The target was a Bacteroidota protein containing a mannosyl-glycoprotein endo-beta-N-acetylglucosamidase-like domain. Its binding site combined a helical face, where charged side chains surrounded small and aromatic ones, with neighboring tyrosine-bearing loops.

The target sequence, possibly a single domain of the protein: MKKIVFALLLLVFNQSVQSQQSNKPKLQAMYDAIKAAGILHPDFVMAQCIQETGWLSCKKCCLRYHNLFGFYIKGNKCKKFESDEECIAYYKTWQDKRYTKWRKKHPKADYYHFLKSVGYATGDKYTAELKPKVAWVRKNLKL

The starting design, a 63-residue minibinder: QRDRLADDDDPEDEEAHKLYLRLLRARGTPEAGAIFDEFERAAKDRPYFALALESARRRFGRQ

In silico complex, binder last:
């Protein structure tokens, strides 16, 4: 009795973990691409990607345009990219321009403060939701 | 009410991005050298281009 119940509980738990792990190789590949581009704070930037794309699974968001990080243009429209690689390259050049000077003027502020300064994470809900995803990236994805 | 990244449509941002993207697409080909030369000319006295060019040199090299 106890051994059968214990085995069933482990089977159910393992199926839940297996479902999360089935999406993990895609998330890992994205994290590797962000790092390979030389993007600063790649754990935070991967968390932005997770937030904006629903773990790379959202069907009704800007992901359909390879917009991984929630770039919006005039009229609240998704910025469109031809590939994930193009969007990552855009983030890198966007970050170089805006973050480099900003960090010199704000030497004690972290990347969350930068994101708030550019209008990304202005609500407490966004900050509260993003921070757990940063922790998830650090725990679950290889550097 | 939406916490999203706004793109300000700065023409200098788009110019630097297009050069960087051309290098990315041409990596490992003979055309990469000519694109690097163009990027280096465009980056002269333009600090934000110089940062993008430095990133491109680190990632792609001039090989």
């Amino acid at each position: 009795m106890k051994k059968i119940v214990f085995a069933l509980l482990l089977l159910v738990f393992n199926q839940s973990v297996q479902s999360q792990q089935s999406n993990k190789p895609k998330l890992q590949a994205m994290y590797d691409a962000i790092k390979a581009a030389g993007i600063l704070h790649p754990d935070f930037v991967m968390a932005q990607c997770i937030q904006e794309t629903g773990w790379l699974s959202c069907k009704k968001c800007c992901l359909r345009y390879h917009n991984l990080f929630g770039f919006y243009i005039k009229g609240n429209k998704c910025k469109k990219f031809e590939s994930d690689e193009e969007c990552i390259a855009y983030y890198k050049t966007w970050q170089d321009k805006r973050y480099t000077k900003w960090r010199k003027k704000h030497p004690k502020a972290d990347y969350y403060h930068f994101l708030k300064s550019v209008g990304y994470a202005t609500g407490d809900k966004y900050t509260a939701e993003l921070k757990p995803k940063v922790a998830w990236v650090r725990k679950n994805l290889k550097l | 009410q939406r916490d999203r990244l706004a793109d300000d449509d700065d023409p200098e941002d788009e110019e630097a991005h297009k050069l960087y993207l051309r290098l990315l697409r041409a990596r490992g080909t003979p055309e990469a050298g000519a694109i690097f030369d163009e990027f280096e000319r465009a980056a002269k006295d333009r600090p934000y281009f110089a940062l993008a060019l430095e990133s491109a040199r680190r990632r792609f090299g001039r090989q």

The binder met this site with an N-terminal loop and its first and third helices. Each trial made one or more replacements in the template, meaning the best design so far. All structures and effects on binding were computed, and none was checked by experiment.

## Trial 1: L51I

L51, in the binder's third helix, rested against target T100. With L51I, the predicted result was an improvement in binding, and the variant became the template. Isoleucine kept T100 and also reached target D96, while binder D13 stopped packing against target K97. Branching closer to the backbone may have suited this patch.

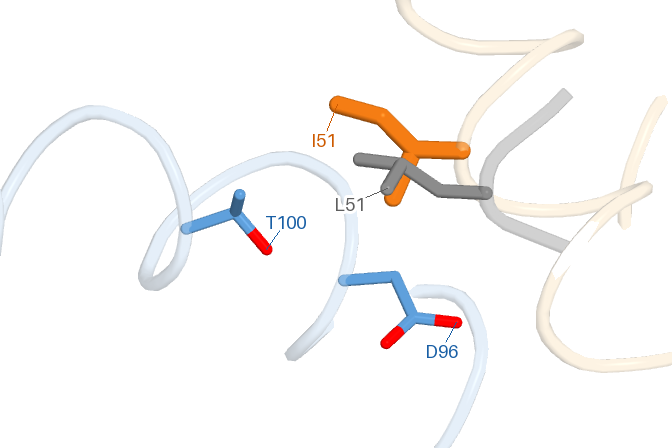
L51I is shown with the old side chain in gray, the new one in orange, and target D96 and T100 in blue. These views use one predicted model apiece and draw its polar contacts as dashes; a bond that most other predictions lack is treated as absent in the text.

## Trial 2: D7I

Binder loop residue D7 formed a salt bridge with target K79, hydrogen-bonded to Y90, touched I73 and paired backbones with Y72. In the presence of D7I, modeled binding appeared greatly diminished, and aspartate stayed. The variant could not be placed reliably, perhaps because isoleucine offered neither a charge nor a side-chain hydrogen bond.

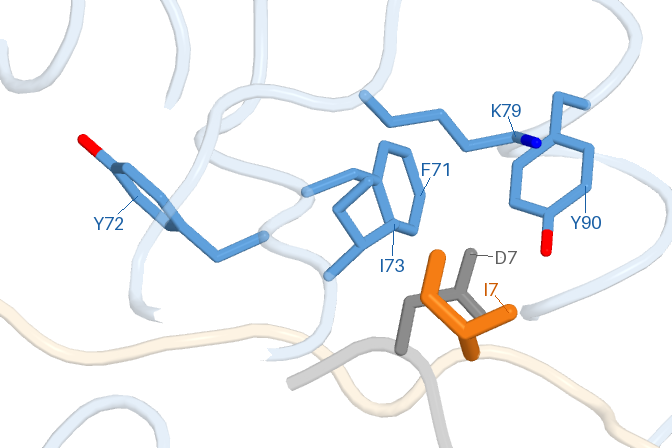
D7I is shown with target Y72, I73, K79 and Y90.

## Trial 3: R2L/R4M

In the same loop, R2 made a backbone hydrogen bond to target T122, while R4 lay against target Y72 and hydrogen-bonded to N76. Relative to the template, R2L/R4M weakened the predicted association and was dropped. Methionine kept Y72 but lost the N76 bond, and leucine only grazed target G119. Lost polar contacts were a plausible cause, though neither replacement was tested alone.

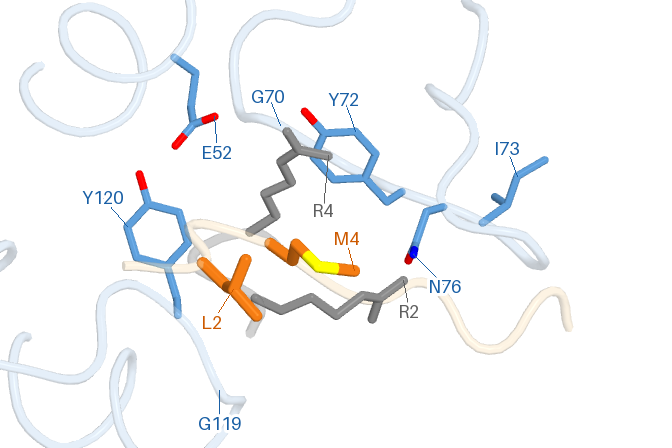
R2L/R4M is shown with target Y72, N76 and G119.

## Trial 4: D3S/Y48I

Binder loop residue D3 touched target Y126 and hydrogen-bonded to the G123 backbone, while Y48 in the third helix leaned on target K97. Following D3S/Y48I, the target was expected to be bound far worse than by the template, which was retained. No dependable arrangement emerged to show which replacement mattered.

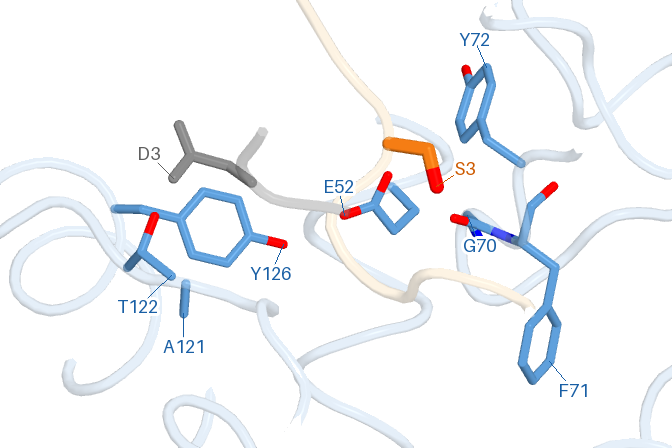
D3S is shown near target T122 and Y126, with the variant laid onto the earlier design's pose.

## Trial 5: L21Y

L21, in the binder's first helix, sat against target E86. The computed result of L21Y was improved binding, and the replacement was carried forward. Tyrosine kept E86, packed against target E82 and hydrogen-bonded to E82 and S83, while binder Y20 gained contact with target K92. The ring probably preserved leucine's packing while bringing a hydroxyl to a polar patch.

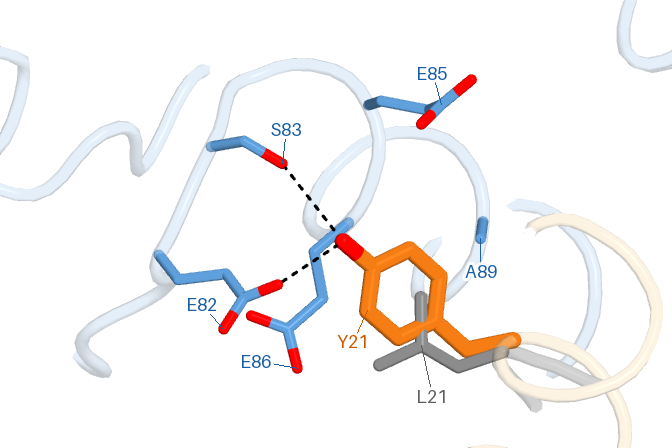
L21Y is shown with target E82, S83 and E86.

## Trial 6: L5M/H17I

Binder loop residue L5 nestled among target F69, F71, Y91, W94 and Y120, pairing backbones with G70 and Y72. H17, in the first helix, lay against target E86, A89 and Y90 and hydrogen-bonded to E86. With L5M/H17I present, predicted binding appeared sharply diminished, and the pair was discarded. The complex was too uncertain to read. Isoleucine could not supply histidine's hydrogen bond, but methionine may also have contributed.

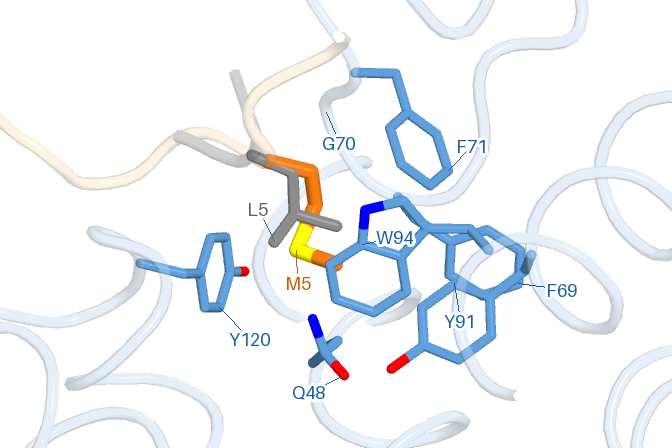
L5M is shown among target F69, F71, Y91, W94 and Y120.

## Trial 7: D3S

In this template, binder D3 touched target Y120, A121, T122 and Y126, with hydrogen bonds to T122 and the G123 backbone. D3S did not appreciably alter the computed association, and the template stood. Serine retained Y120 and Y126 without those bonds, suggesting that they added little here. Exposed hydrogen bonds often do, because water competes for them.

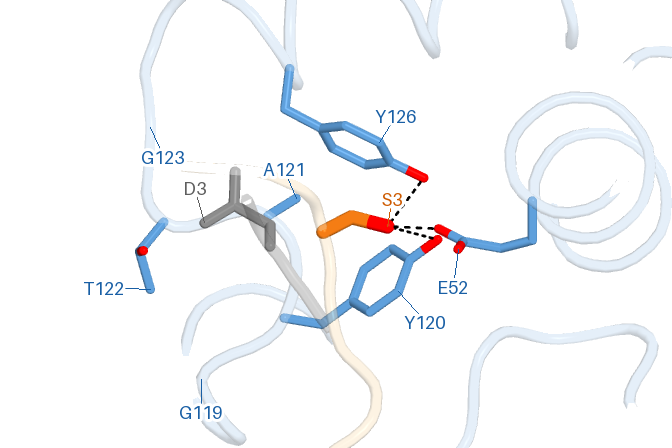
D3S is shown with target Y120, T122, G123 and Y126.

## Trial 8: H17V/I51Q

Binder H17 held its place against target E86, A89 and Y90, and binder I51 touched target D96 and T100. Following H17V/I51Q, the target was predicted to be bound far worse, so neither was kept. No credible placement was found. This pair and L5M/H17I both removed histidine, which cast suspicion on that change without isolating it.

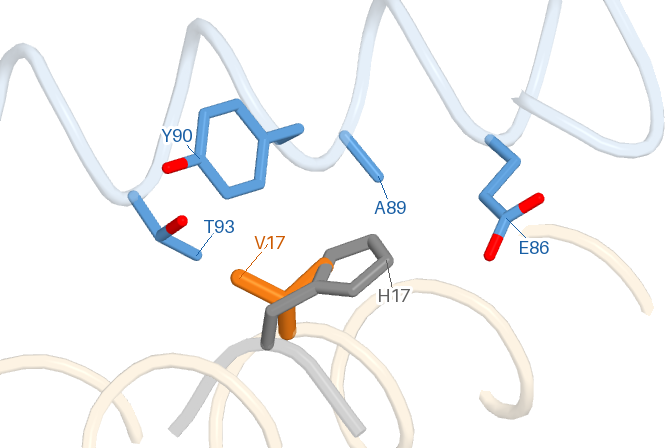
H17V is shown with target E86, A89, Y90 and T93.

## Trial 9: L5S/A6G

Binder L5 occupied the target's aromatic cluster around F71 and W94, while its neighbor A6 only brushed target Y72. When the binder took on L5S/A6G, predicted binding improved, giving a new template.

Serine gave up the cluster and merely skimmed Y72, as glycine did target Y72 and I73. Binder D8 gained packing against target F71 and a backbone hydrogen bond with K79, while binder D3 lost contacts along target Y120 to T122. A more flexible loop may have settled differently, although the contacts alone did not explain why this outweighed the lost packing.

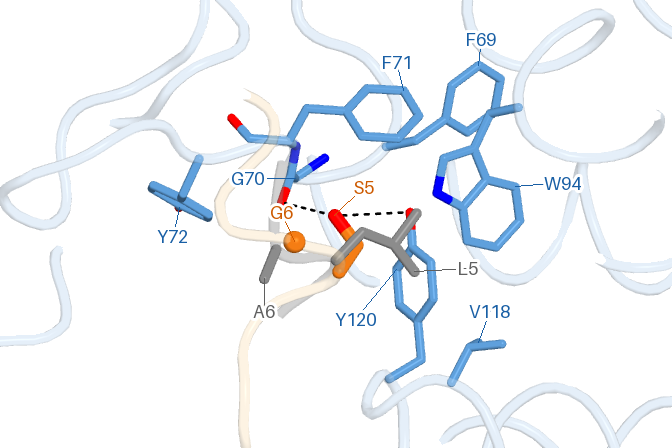
L5S/A6G is shown with target F71, Y72, W94 and Y120.

## Trial 10: D8P/L24K

Binder D8 now touched target F71 and made backbone hydrogen bonds with Y72 and K79, while L24 in the first helix met target E85. In the presence of D8P/L24K, modeled binding appeared much reduced, and the template was unchanged. The variant lacked a trustworthy bound structure. Proline, rigid and without an amide hydrogen, may have disrupted the backbone pairing, but its effect could not be separated from lysine's.

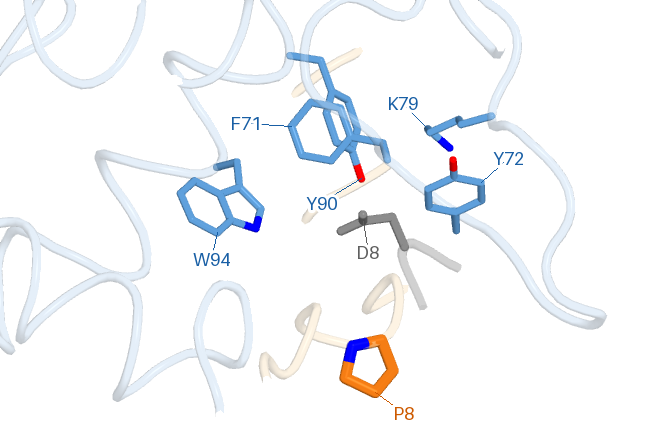
D8P is shown near target F71, Y72 and K79, with the variant laid onto the earlier design's pose.

## Trial 11: H17F

Binder H17 combined packing against target E86, A89 and Y90 with a hydrogen bond to E86. Relative to the template, H17F greatly weakened the predicted association and was set aside. Phenylalanine kept the packing and added target T93, but lost the bond. The binder shifted, its D8 losing target F71 and K79, and its D10 losing a salt bridge to target K97. Despite new contacts elsewhere, a larger, nonpolar ring seemed unable to hold the binder in register.

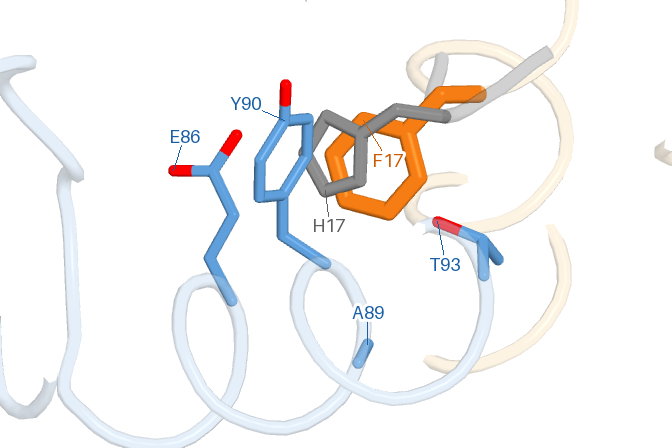
H17F is shown with target E86, A89, Y90 and T93.

## Trial 12: D3S

In the remodeled binder loop, D3 made only glancing contact with target G119 and T122. Following D3S, the target was expected to be bound far worse than by the template, so aspartate remained. No reliable complex emerged, and the sparse contacts did not explain the loss. The same replacement had been neutral in trial 7, before the loop changed.

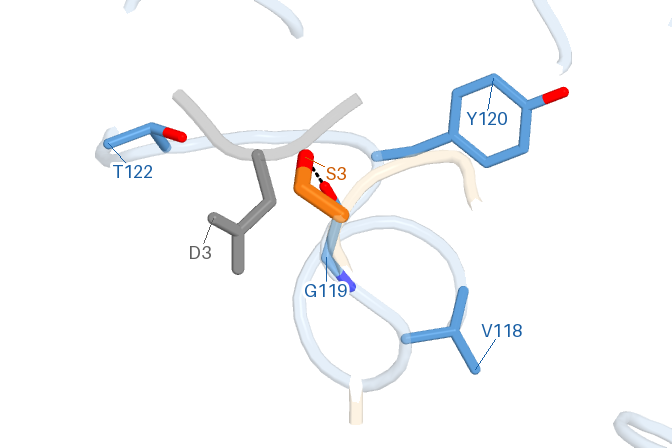
D3S is shown with target G119, Y120 and T122.

## Trial 13: H17Q

The ring of binder H17 still lay over target A89 and Y90 while bonding to E86. The computed result of H17Q was a large loss of binding, and histidine was retained. The variant's position was uncertain. Since glutamine can hydrogen-bond and phenylalanine has a ring, the site seemed to favor histidine's compact combination of both.

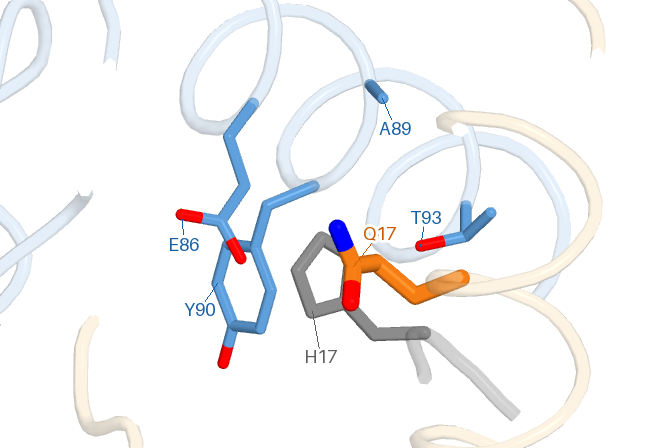
H17Q is shown with target E86, A89 and Y90.

## Trial 14: S5I/S55T

Binder S5 scarcely reached target Y72, and S55 in the third helix hydrogen-bonded to target D96. With S5I/S55T present, predicted binding appeared severely diminished, and both serines stayed. No contacts could be assigned with confidence. Either branched side chain might have crowded its surroundings or restricted the backbone.

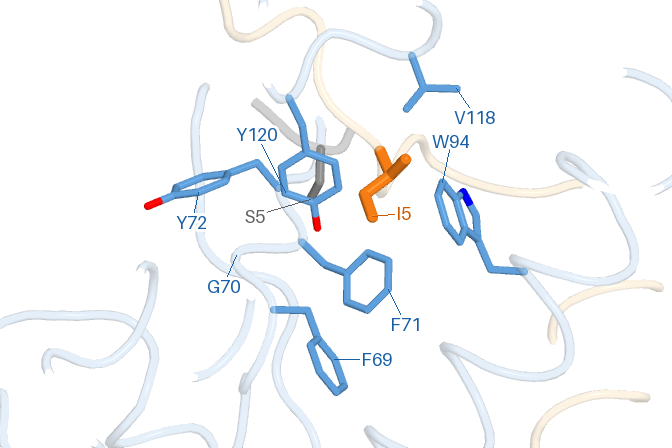
S5I is shown with target F71, Y72, W94 and Y120.

## Trial 15: D3S/F49V

Binder D3 lightly touched target G119 and T122, while F49 in the third helix had no lasting target contact. Relative to the template, D3S/F49V strengthened the predicted association, and both replacements were adopted.

Serine hydrogen-bonded to target E52 and packed against Y126. Binder D13 gained target Y90 and binder I51 gained target K97, although binder Y48 lost a hydrogen bond to the target's T93 backbone. Because D3S alone had fared badly on this same template, F49V made the difference in its company, perhaps by changing how the helices settled. Whether F49V would help alone was untested.

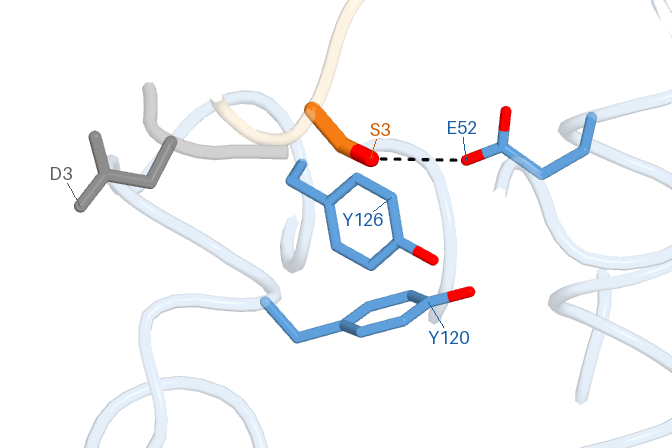
D3S is shown with target E52, Y120 and Y126, with the old binder laid onto the new pose.

## Trial 16: D8S/I51H

Binder D8 touched target F71 and hydrogen-bonded with Y72 and Y90, while binder I51 rested on target D96 and K97. Following D8S/I51H, the target was predicted to be bound about as well as by the template, which stayed in place. Serine reproduced aspartate's contacts, and histidine met target D96 and T100. Charge at binder position 8 thus seemed dispensable, although gains and losses elsewhere could have masked an effect.

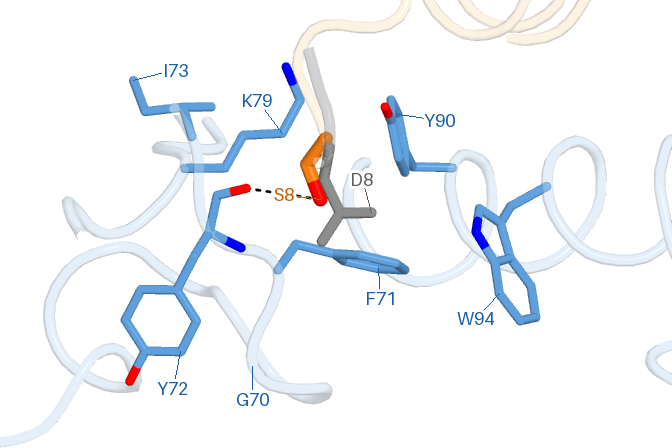
D8S is shown with target F71, Y72 and Y90.

## Trial 17: E14Q/H17F

In the binder's first helix, E14 formed a salt bridge with target K79, and H17 engaged target E86, A89 and Y90. Taking on E14Q/H17F brought a large predicted loss of binding, and the pair was rejected. No convincing complex was obtained. H17F had been damaging alone on an earlier template, so the cost of neutralizing E14 remained unknown.

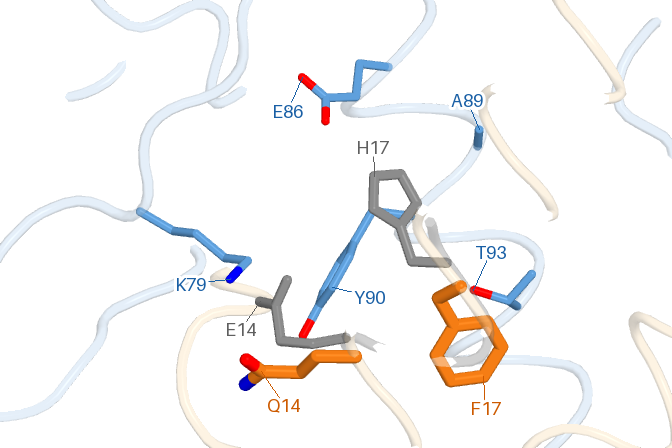
E14Q/H17F is shown near target K79, E86 and Y90, with the variant laid onto the earlier design's pose.

## Trial 18: D10E/E14D

Binder D10, in the loop, and E14 formed salt bridges with target K97 and K79, respectively. In the presence of D10E/E14D, modeled binding appeared greatly diminished, and the template was kept. Neither new residue held a stable target contact. The binder shifted, its D9 taking over K79 while its D8 lost target F71. With both charges conserved, side-chain length at one or both positions probably mattered, and aspartate may also have suited the helix less well.

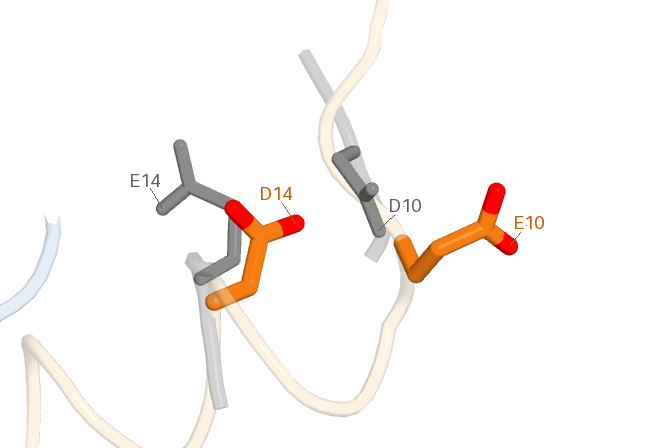
D10E/E14D is shown with the old binder laid onto the new pose and no target residue close enough to draw.

## The resulting design

The best design came from trial 15 and carried D3S/L5S/A6G/L21Y/F49V/L51I. It was predicted to bind far better than the starting design, with a confidently modeled interface.

Its sequence: QRSRSGDDDDPEDEEAHKLYYRLLRARGTPEAGAIFDEFERAAKDRPYVAIALESARRRFGRQ

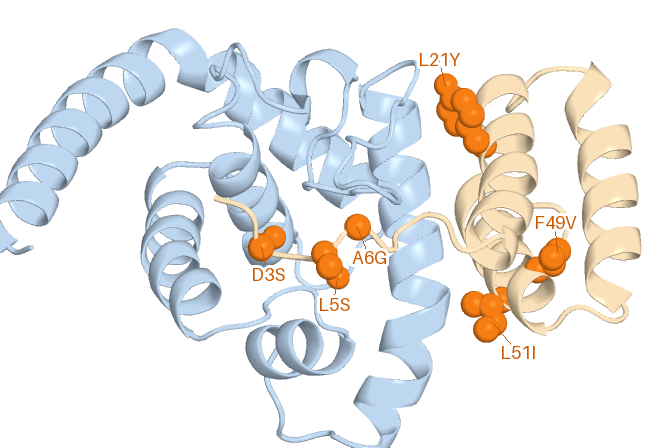
The final complex is shown with the target in pale blue, the binder in pale orange, and side chains that differ from the start as orange spheres.

## What the predictions favored

Along the binder's first helix, the predictions favored rings that could both pack and hydrogen-bond: histidine at 17 against target E86, A89 and Y90, and tyrosine at 21 against target E82 and S83. Complementary charges flanked them, with binder D10, E12, D13 and E14 facing the target's K79, K97 and R98, and the untested binder R25 and R27 facing target E82 and E85. In the third helix, isoleucine was preferred to leucine at 51, beside target D96, which also bonded to binder S55.

In the binder's loop, the predictions favored serine and glycine together at 5 and 6, with aspartate or possibly serine at 8 pairing backbones with target Y72. Serine at 3, reaching target E52, was favored only alongside valine at 49.

The clearest changes to avoid were replacing binder H17 and putting isoleucine at 7. Removing the loop arginines, introducing proline at 8, placing isoleucine at 5 or 48 and exchanging the acids at 10 and 14 were also disfavored, though only as parts of paired replacements. Overall, the predictions favored precisely placed polar groups over added hydrophobic bulk.